Student: A phenylalanine on one helix of bacterial FtsE lies against several side chains of a 63-residue minibinder, and I want to understand the site around it.

The FtsE target is: MIRFVNVSLEHQPDRGISGISFVVKRGEFVLLNGPTGAGKTTILRTIYREIHPDSGQVIIDGQFQPNCSGHDLSLLRRKMGIVFPEPHLLTDRNLFENVAFPLRIEGQPRRKVRLQVNRMLFRFGLQARSKSFPAELSSGEQKKGAIARALIGRPFILLADEPLANIDHDASLEILDILRQINEEGMTILAATHIPEPFKGIAHRTLHLKDGRLSHGS

The starting binder is: MEDDYLKWRFRQLLGDELGDRGFDDLFNSDRFRRNYDRFLNIIFDDDDDDEDIVDRILRLIRR

Tutor: That is the target's F101, which the binder reaches from helices 1 and 3. All structures and outcomes here come from a computer model's assessment of the interface, and none is measured. We compare each variant with the baseline, the best design so far.

Student: What does K7A do in the binder's helix 1?

Tutor: It is predicted to weaken binding. K7 forms a salt bridge with the target's E50, which alanine cannot reach. The binder's R11 loses its own bridge to E50 as well, so this charge pairing probably helps anchor the helix.

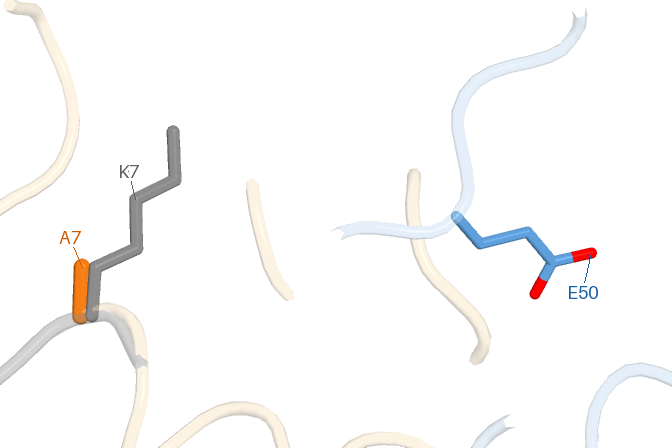
K7A beside the target's E50, with the old side chain gray, the new one orange and target residues blue. Here and below, any dashes link polar atoms that lie close in one sampled model; a bond that most other predictions lack is treated as absent in the text.

Student: And F10M, further along that helix?

Tutor: Expected affinity drops sharply. F10 only grazes the target's F101, and methionine makes no lasting contact. The binder's K7 also lets go of E50. The ring may help position helix 1, since its direct contact seems too small to explain the loss.

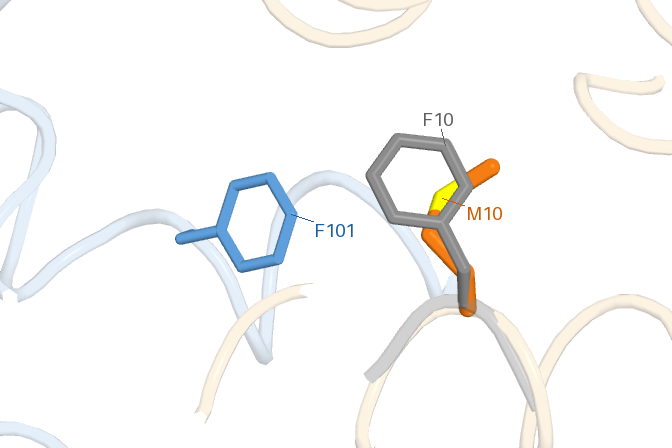
F10M with the target's F101.

Student: How does R9L, also in helix 1, compare?

Tutor: It is far inferior by the score. Arginine's long side chain lies across the target's F101, P102 and I105, whereas leucine reaches only F101, and the binder's Y5 loses touch with that ring. A shorter, branched side chain may fit poorly here despite the nonpolar surroundings.

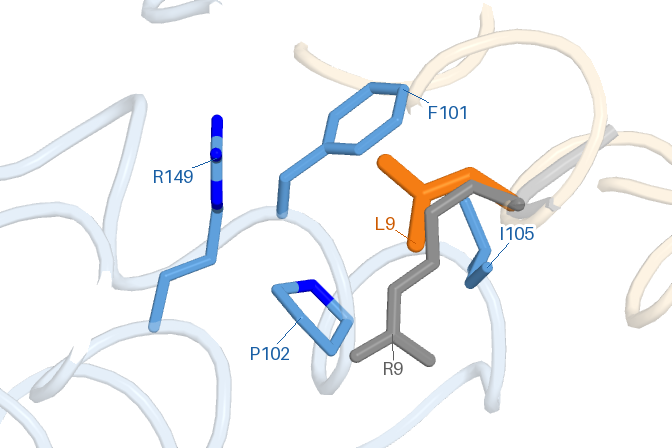
R9L with the target's F101, P102, I105 and R149.

Student: What about D4P, at the start of helix 1?

Tutor: This replacement is expected to enhance affinity, and it enters the baseline. Aspartate touches the target's F84 and forms a salt bridge with R45. Proline gives up the bridge but rests against both F84 and H88, while the binder's L6 gains contact with the target's L90. Proline is well tolerated in a helix's first turn, and its ring plausibly suits these aromatic neighbors.

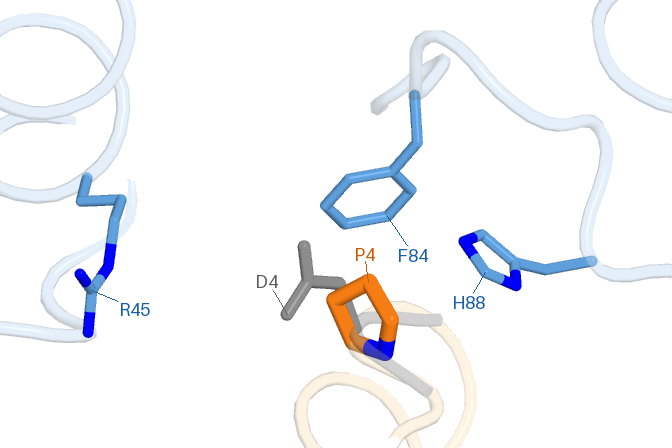
D4P with the target's R45, F84 and H88.

Student: What happens with R11I/L40E, in helices 1 and 3?

Tutor: Binding is predicted to weaken greatly. The model cannot place the binder reliably, so the new contacts are unknown. In the baseline, R11 pairs with the target's E50 and L40 leans on F101. Removing a salt bridge or putting a charge against that ring could each be costly, but the pair cannot tell us which.

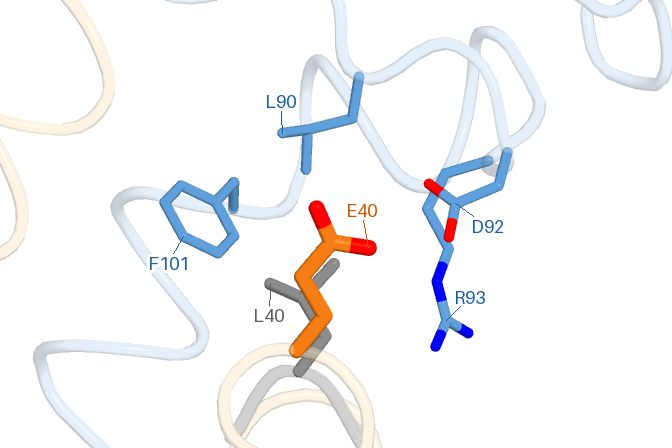
L40E with the target's L90, D92, R93 and F101.

Student: And P4Q/F10R?

Tutor: By the score it is much inferior, and the binder's position is too uncertain to read. The variant removes the proline that meets the target's F84 and H88, along with the phenylalanine near F101. That fits the earlier results at both positions without singling out either.

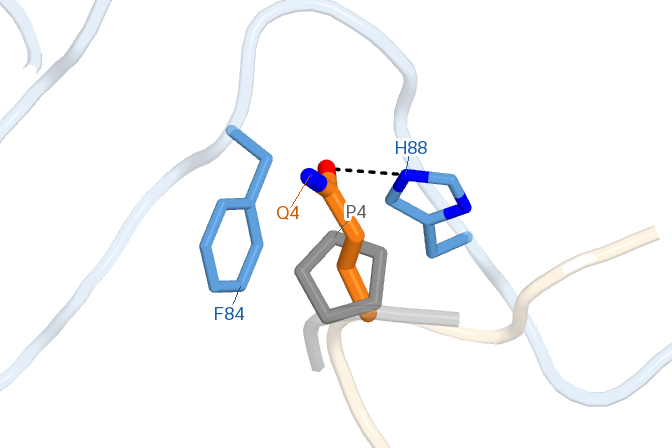
P4Q with the target's F84 and H88.

Student: How does D3N fare, in the loop before helix 1?

Tutor: It is expected to reduce affinity. Both side chains touch the target's H88, but with asparagine the binder's Y5 loses its contact with H88 and a hydrogen bond to R149. Aspartate's charge can stabilize the start of a helix, so it may help keep Y5 seated.

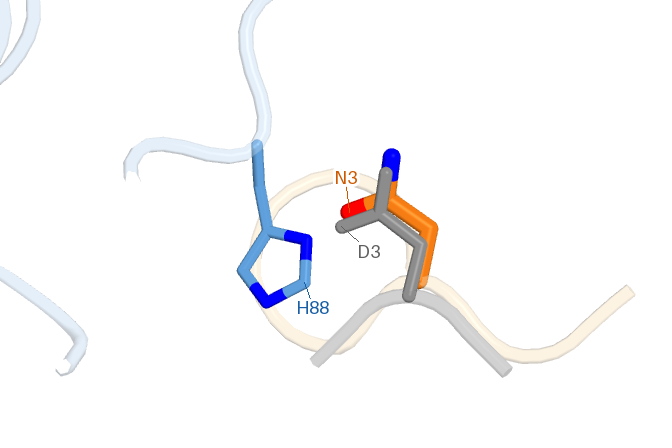
D3N with the target's H88.

Student: What comes of N41D/I53L, in helices 3 and 4?

Tutor: Predicted binding is about the same, so the baseline stays. N41's hydrogen bond to the target's R93 becomes a salt bridge. I53 only brushes the target's R104 and G107, while leucine settles against I105. The binder's L6 loses L90, however, and the new contacts bring no net gain.

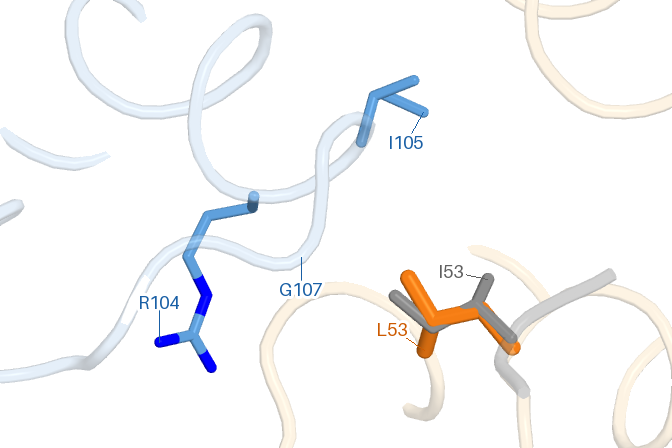
I53L with the target's R104, I105 and G107.

Student: Suppose helix 1 takes R9W/R11W?

Tutor: A large fall in affinity is expected. W9 keeps arginine's contacts with the target's F101, P102 and I105. W11 lies against L73 and R77 but cannot form the salt bridge to E50, and the binder's K7 loses its bridge too. The binder's L40 also leaves F101. Lost charge pairing and added bulk are both plausible causes.

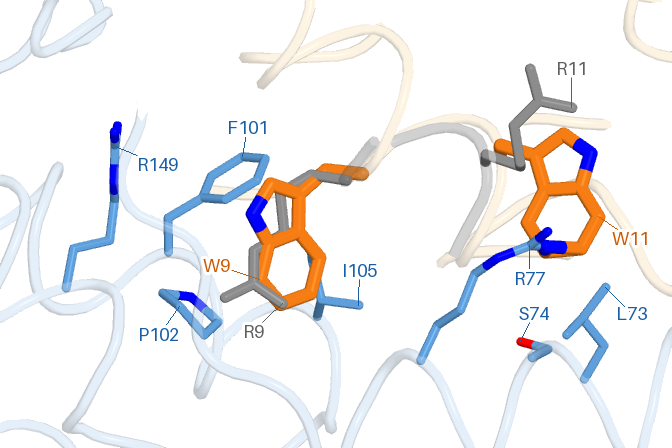
R9W/R11W with the target's L73, S74, R77, F101, P102, I105 and R149.

Student: What does R11H do alone?

Tutor: The variant is inferior by the score. R11 bridges to the target's E50 while sitting close to the like-charged R77. Histidine instead hydrogen-bonds to R77 and touches L73 and S74. Both R11's and K7's bridges to E50 disappear, which seems to outweigh any relief from repulsion.

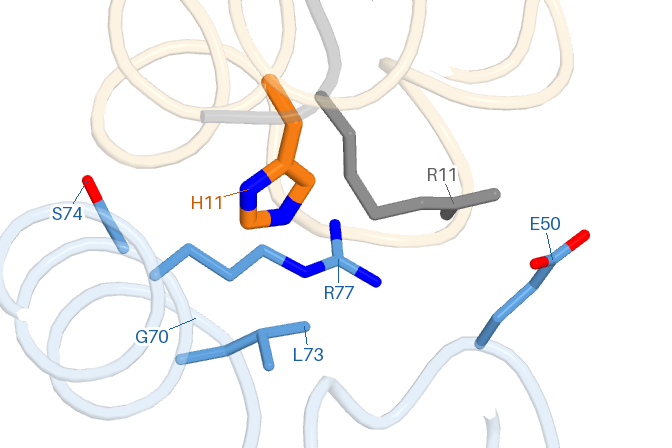
R11H with the target's E50, G70, L73, S74 and R77.

Student: And F44Q, in helix 3?

Tutor: Weaker binding is predicted. F44 nestles among the target's L90, R93, E97, F101 and R104. Glutamine hydrogen-bonds to R93 and the E97 backbone but loses L90 and R104. The backbone hydrogen bonds from binder residues 43 to 45 to R104 also vanish, suggesting that the ring both fills this hollow and aligns the neighboring main chain.

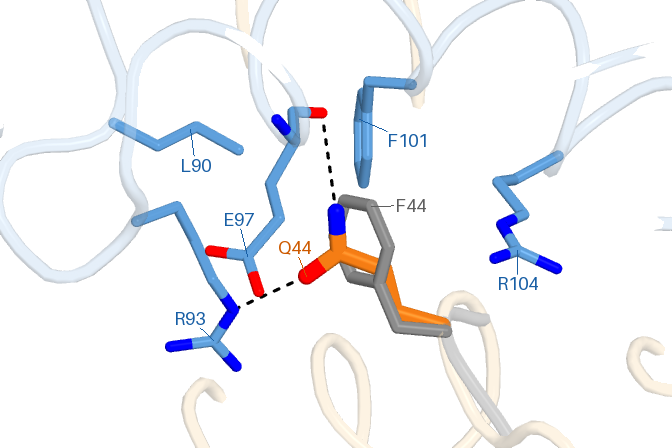
F44Q with the target's L90, R93, E97, F101 and R104.

Student: Where does D3E/I43F stand?

Tutor: It is expected to reduce affinity substantially. Glutamate loses aspartate's contact with the target's H88, and the binder's Y5 loses the same interactions as with D3N. In helix 3, F43 retains the target's F101 and I105 and the backbone hydrogen bond to R104, but no longer rests against that arginine. Either replacement could be responsible.

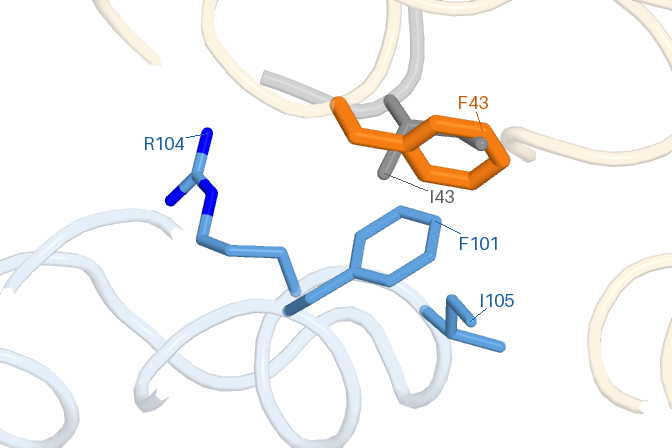
I43F with the target's F101, R104 and I105.

Student: What about I53L by itself?

Tutor: The score is essentially unchanged, and isoleucine stays. Leucine skims the target's R104 and I105, much as isoleucine skims R104 and G107. This peripheral position appears to accept either, which suggests that N41D also does little in the earlier pair.

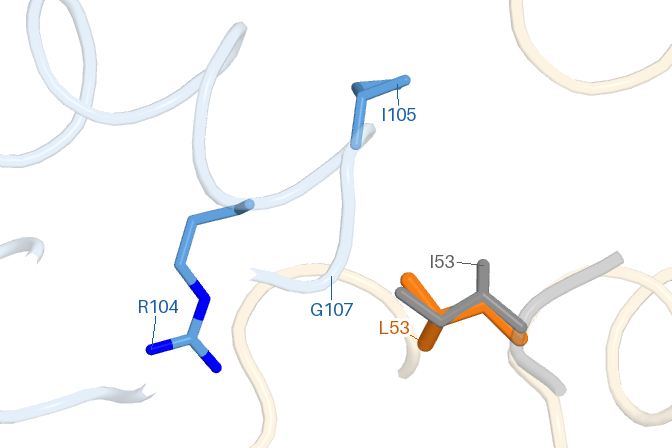
I53L with the target's R104, I105 and G107.

Student: How does R9E turn out?

Tutor: Expected affinity holds about level, so it is not carried forward. Glutamate keeps the target's F101 and P102 but loses I105, and the binder's Q12 gains contact with R77. Positive charge therefore seems dispensable at position 9. Arginine and glutamate both offer a flexible stem that reaches P102, which leucine misses, although the tryptophan pair shows that this contact guarantees nothing.

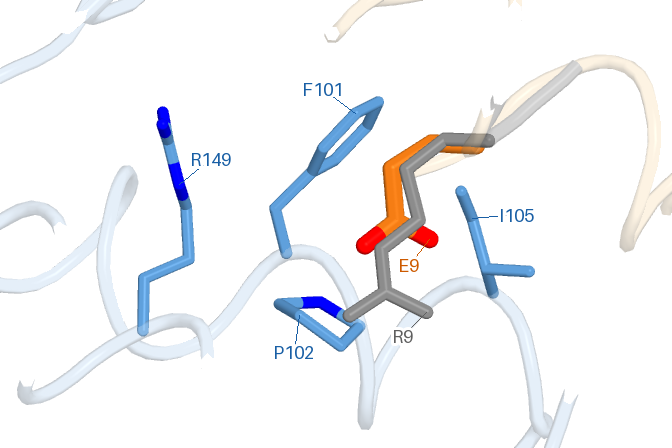
R9E with the target's F101, P102, I105 and R149.

Student: What is the effect of W8F/N35L, in helices 1 and 3?

Tutor: The pair is predicted to strengthen binding and joins D4P in the baseline. W8 sits against the target's Y48, M80 and I82. Phenylalanine keeps Y48 and I82 and trades M80 for R77, which the binder's Q12 now touches too, though Y5 loses its hydrogen bond to R149. Position 35 has no stable target contact either way. The smaller ring may fit better, or leucine may stabilize helix 3, and this variant cannot separate the two.

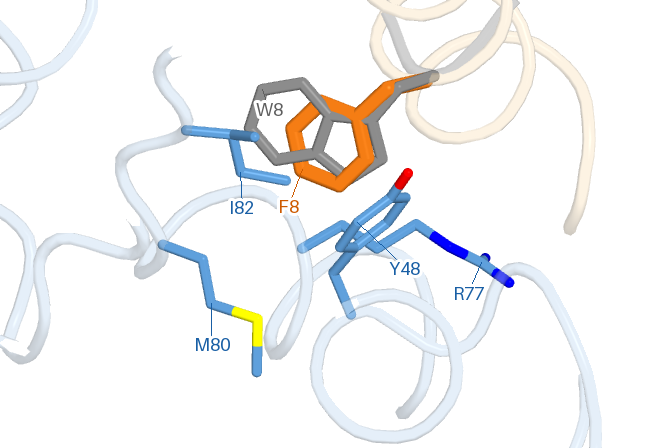
W8F with the target's Y48, R77, M80 and I82.

Student: And R34D/L40M, both in helix 3?

Tutor: Predicted binding hardly changes, so the baseline stands. Position 34 stays clear of the target. Methionine keeps leucine's contact with the target's F101 and adds L90, but the binder's Y5 loses H88 and N41 loses its hydrogen bond to R93. Those changes may cancel.

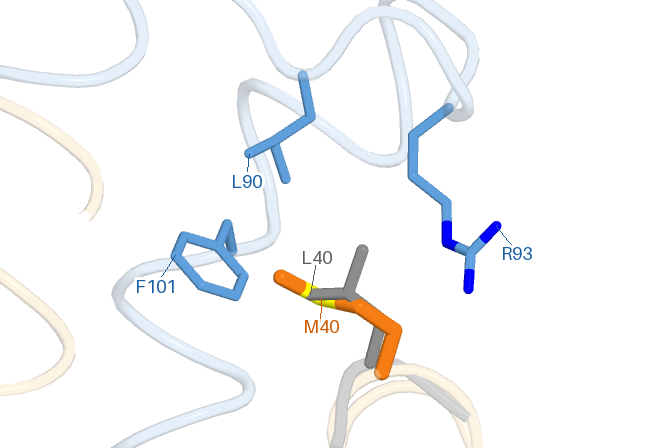
L40M with the target's L90, R93 and F101.

Student: Which design is best overall?

Tutor: The one carrying D4P/W8F/N35L. It is far superior to the start by the score, and its interface is modelled with confidence.

Its sequence is: MEDPYLKFRFRQLLGDELGDRGFDDLFNSDRFRRLYDRFLNIIFDDDDDDEDIVDRILRLIRR

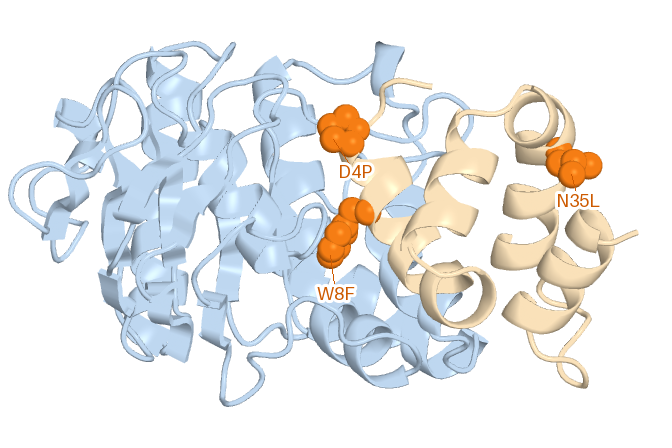
The final complex, with the target pale blue, the binder pale orange and the side chains that differ from the start as orange spheres.

Student: So what does this target want from a binder?

Tutor: The predictions favor covering the target's F101 from both helices, with the binder's Y5, a long flexible side chain at 9, and nonpolar residues at 40, 43 and 44. Phenylalanine is preferred to glutamine at 44, where the nearby backbone hydrogen-bonds to the target's R104.

Along the binder's first stretch, they favor aspartate at 3 and proline at 4, by the target's H88 and F84, and phenylalanine at 10. K7 and R11 supply positive charge for the target's E50. An aromatic ring at 8 meets the target's Y48 and I82, with phenylalanine supported only alongside L35.

The modelled outcomes argue against giving up the E50 salt bridges, putting leucine at 9, or trading the rings at 10 and 44 for flexible side chains. Modest changes at binder positions 41 and 53 appear to matter little.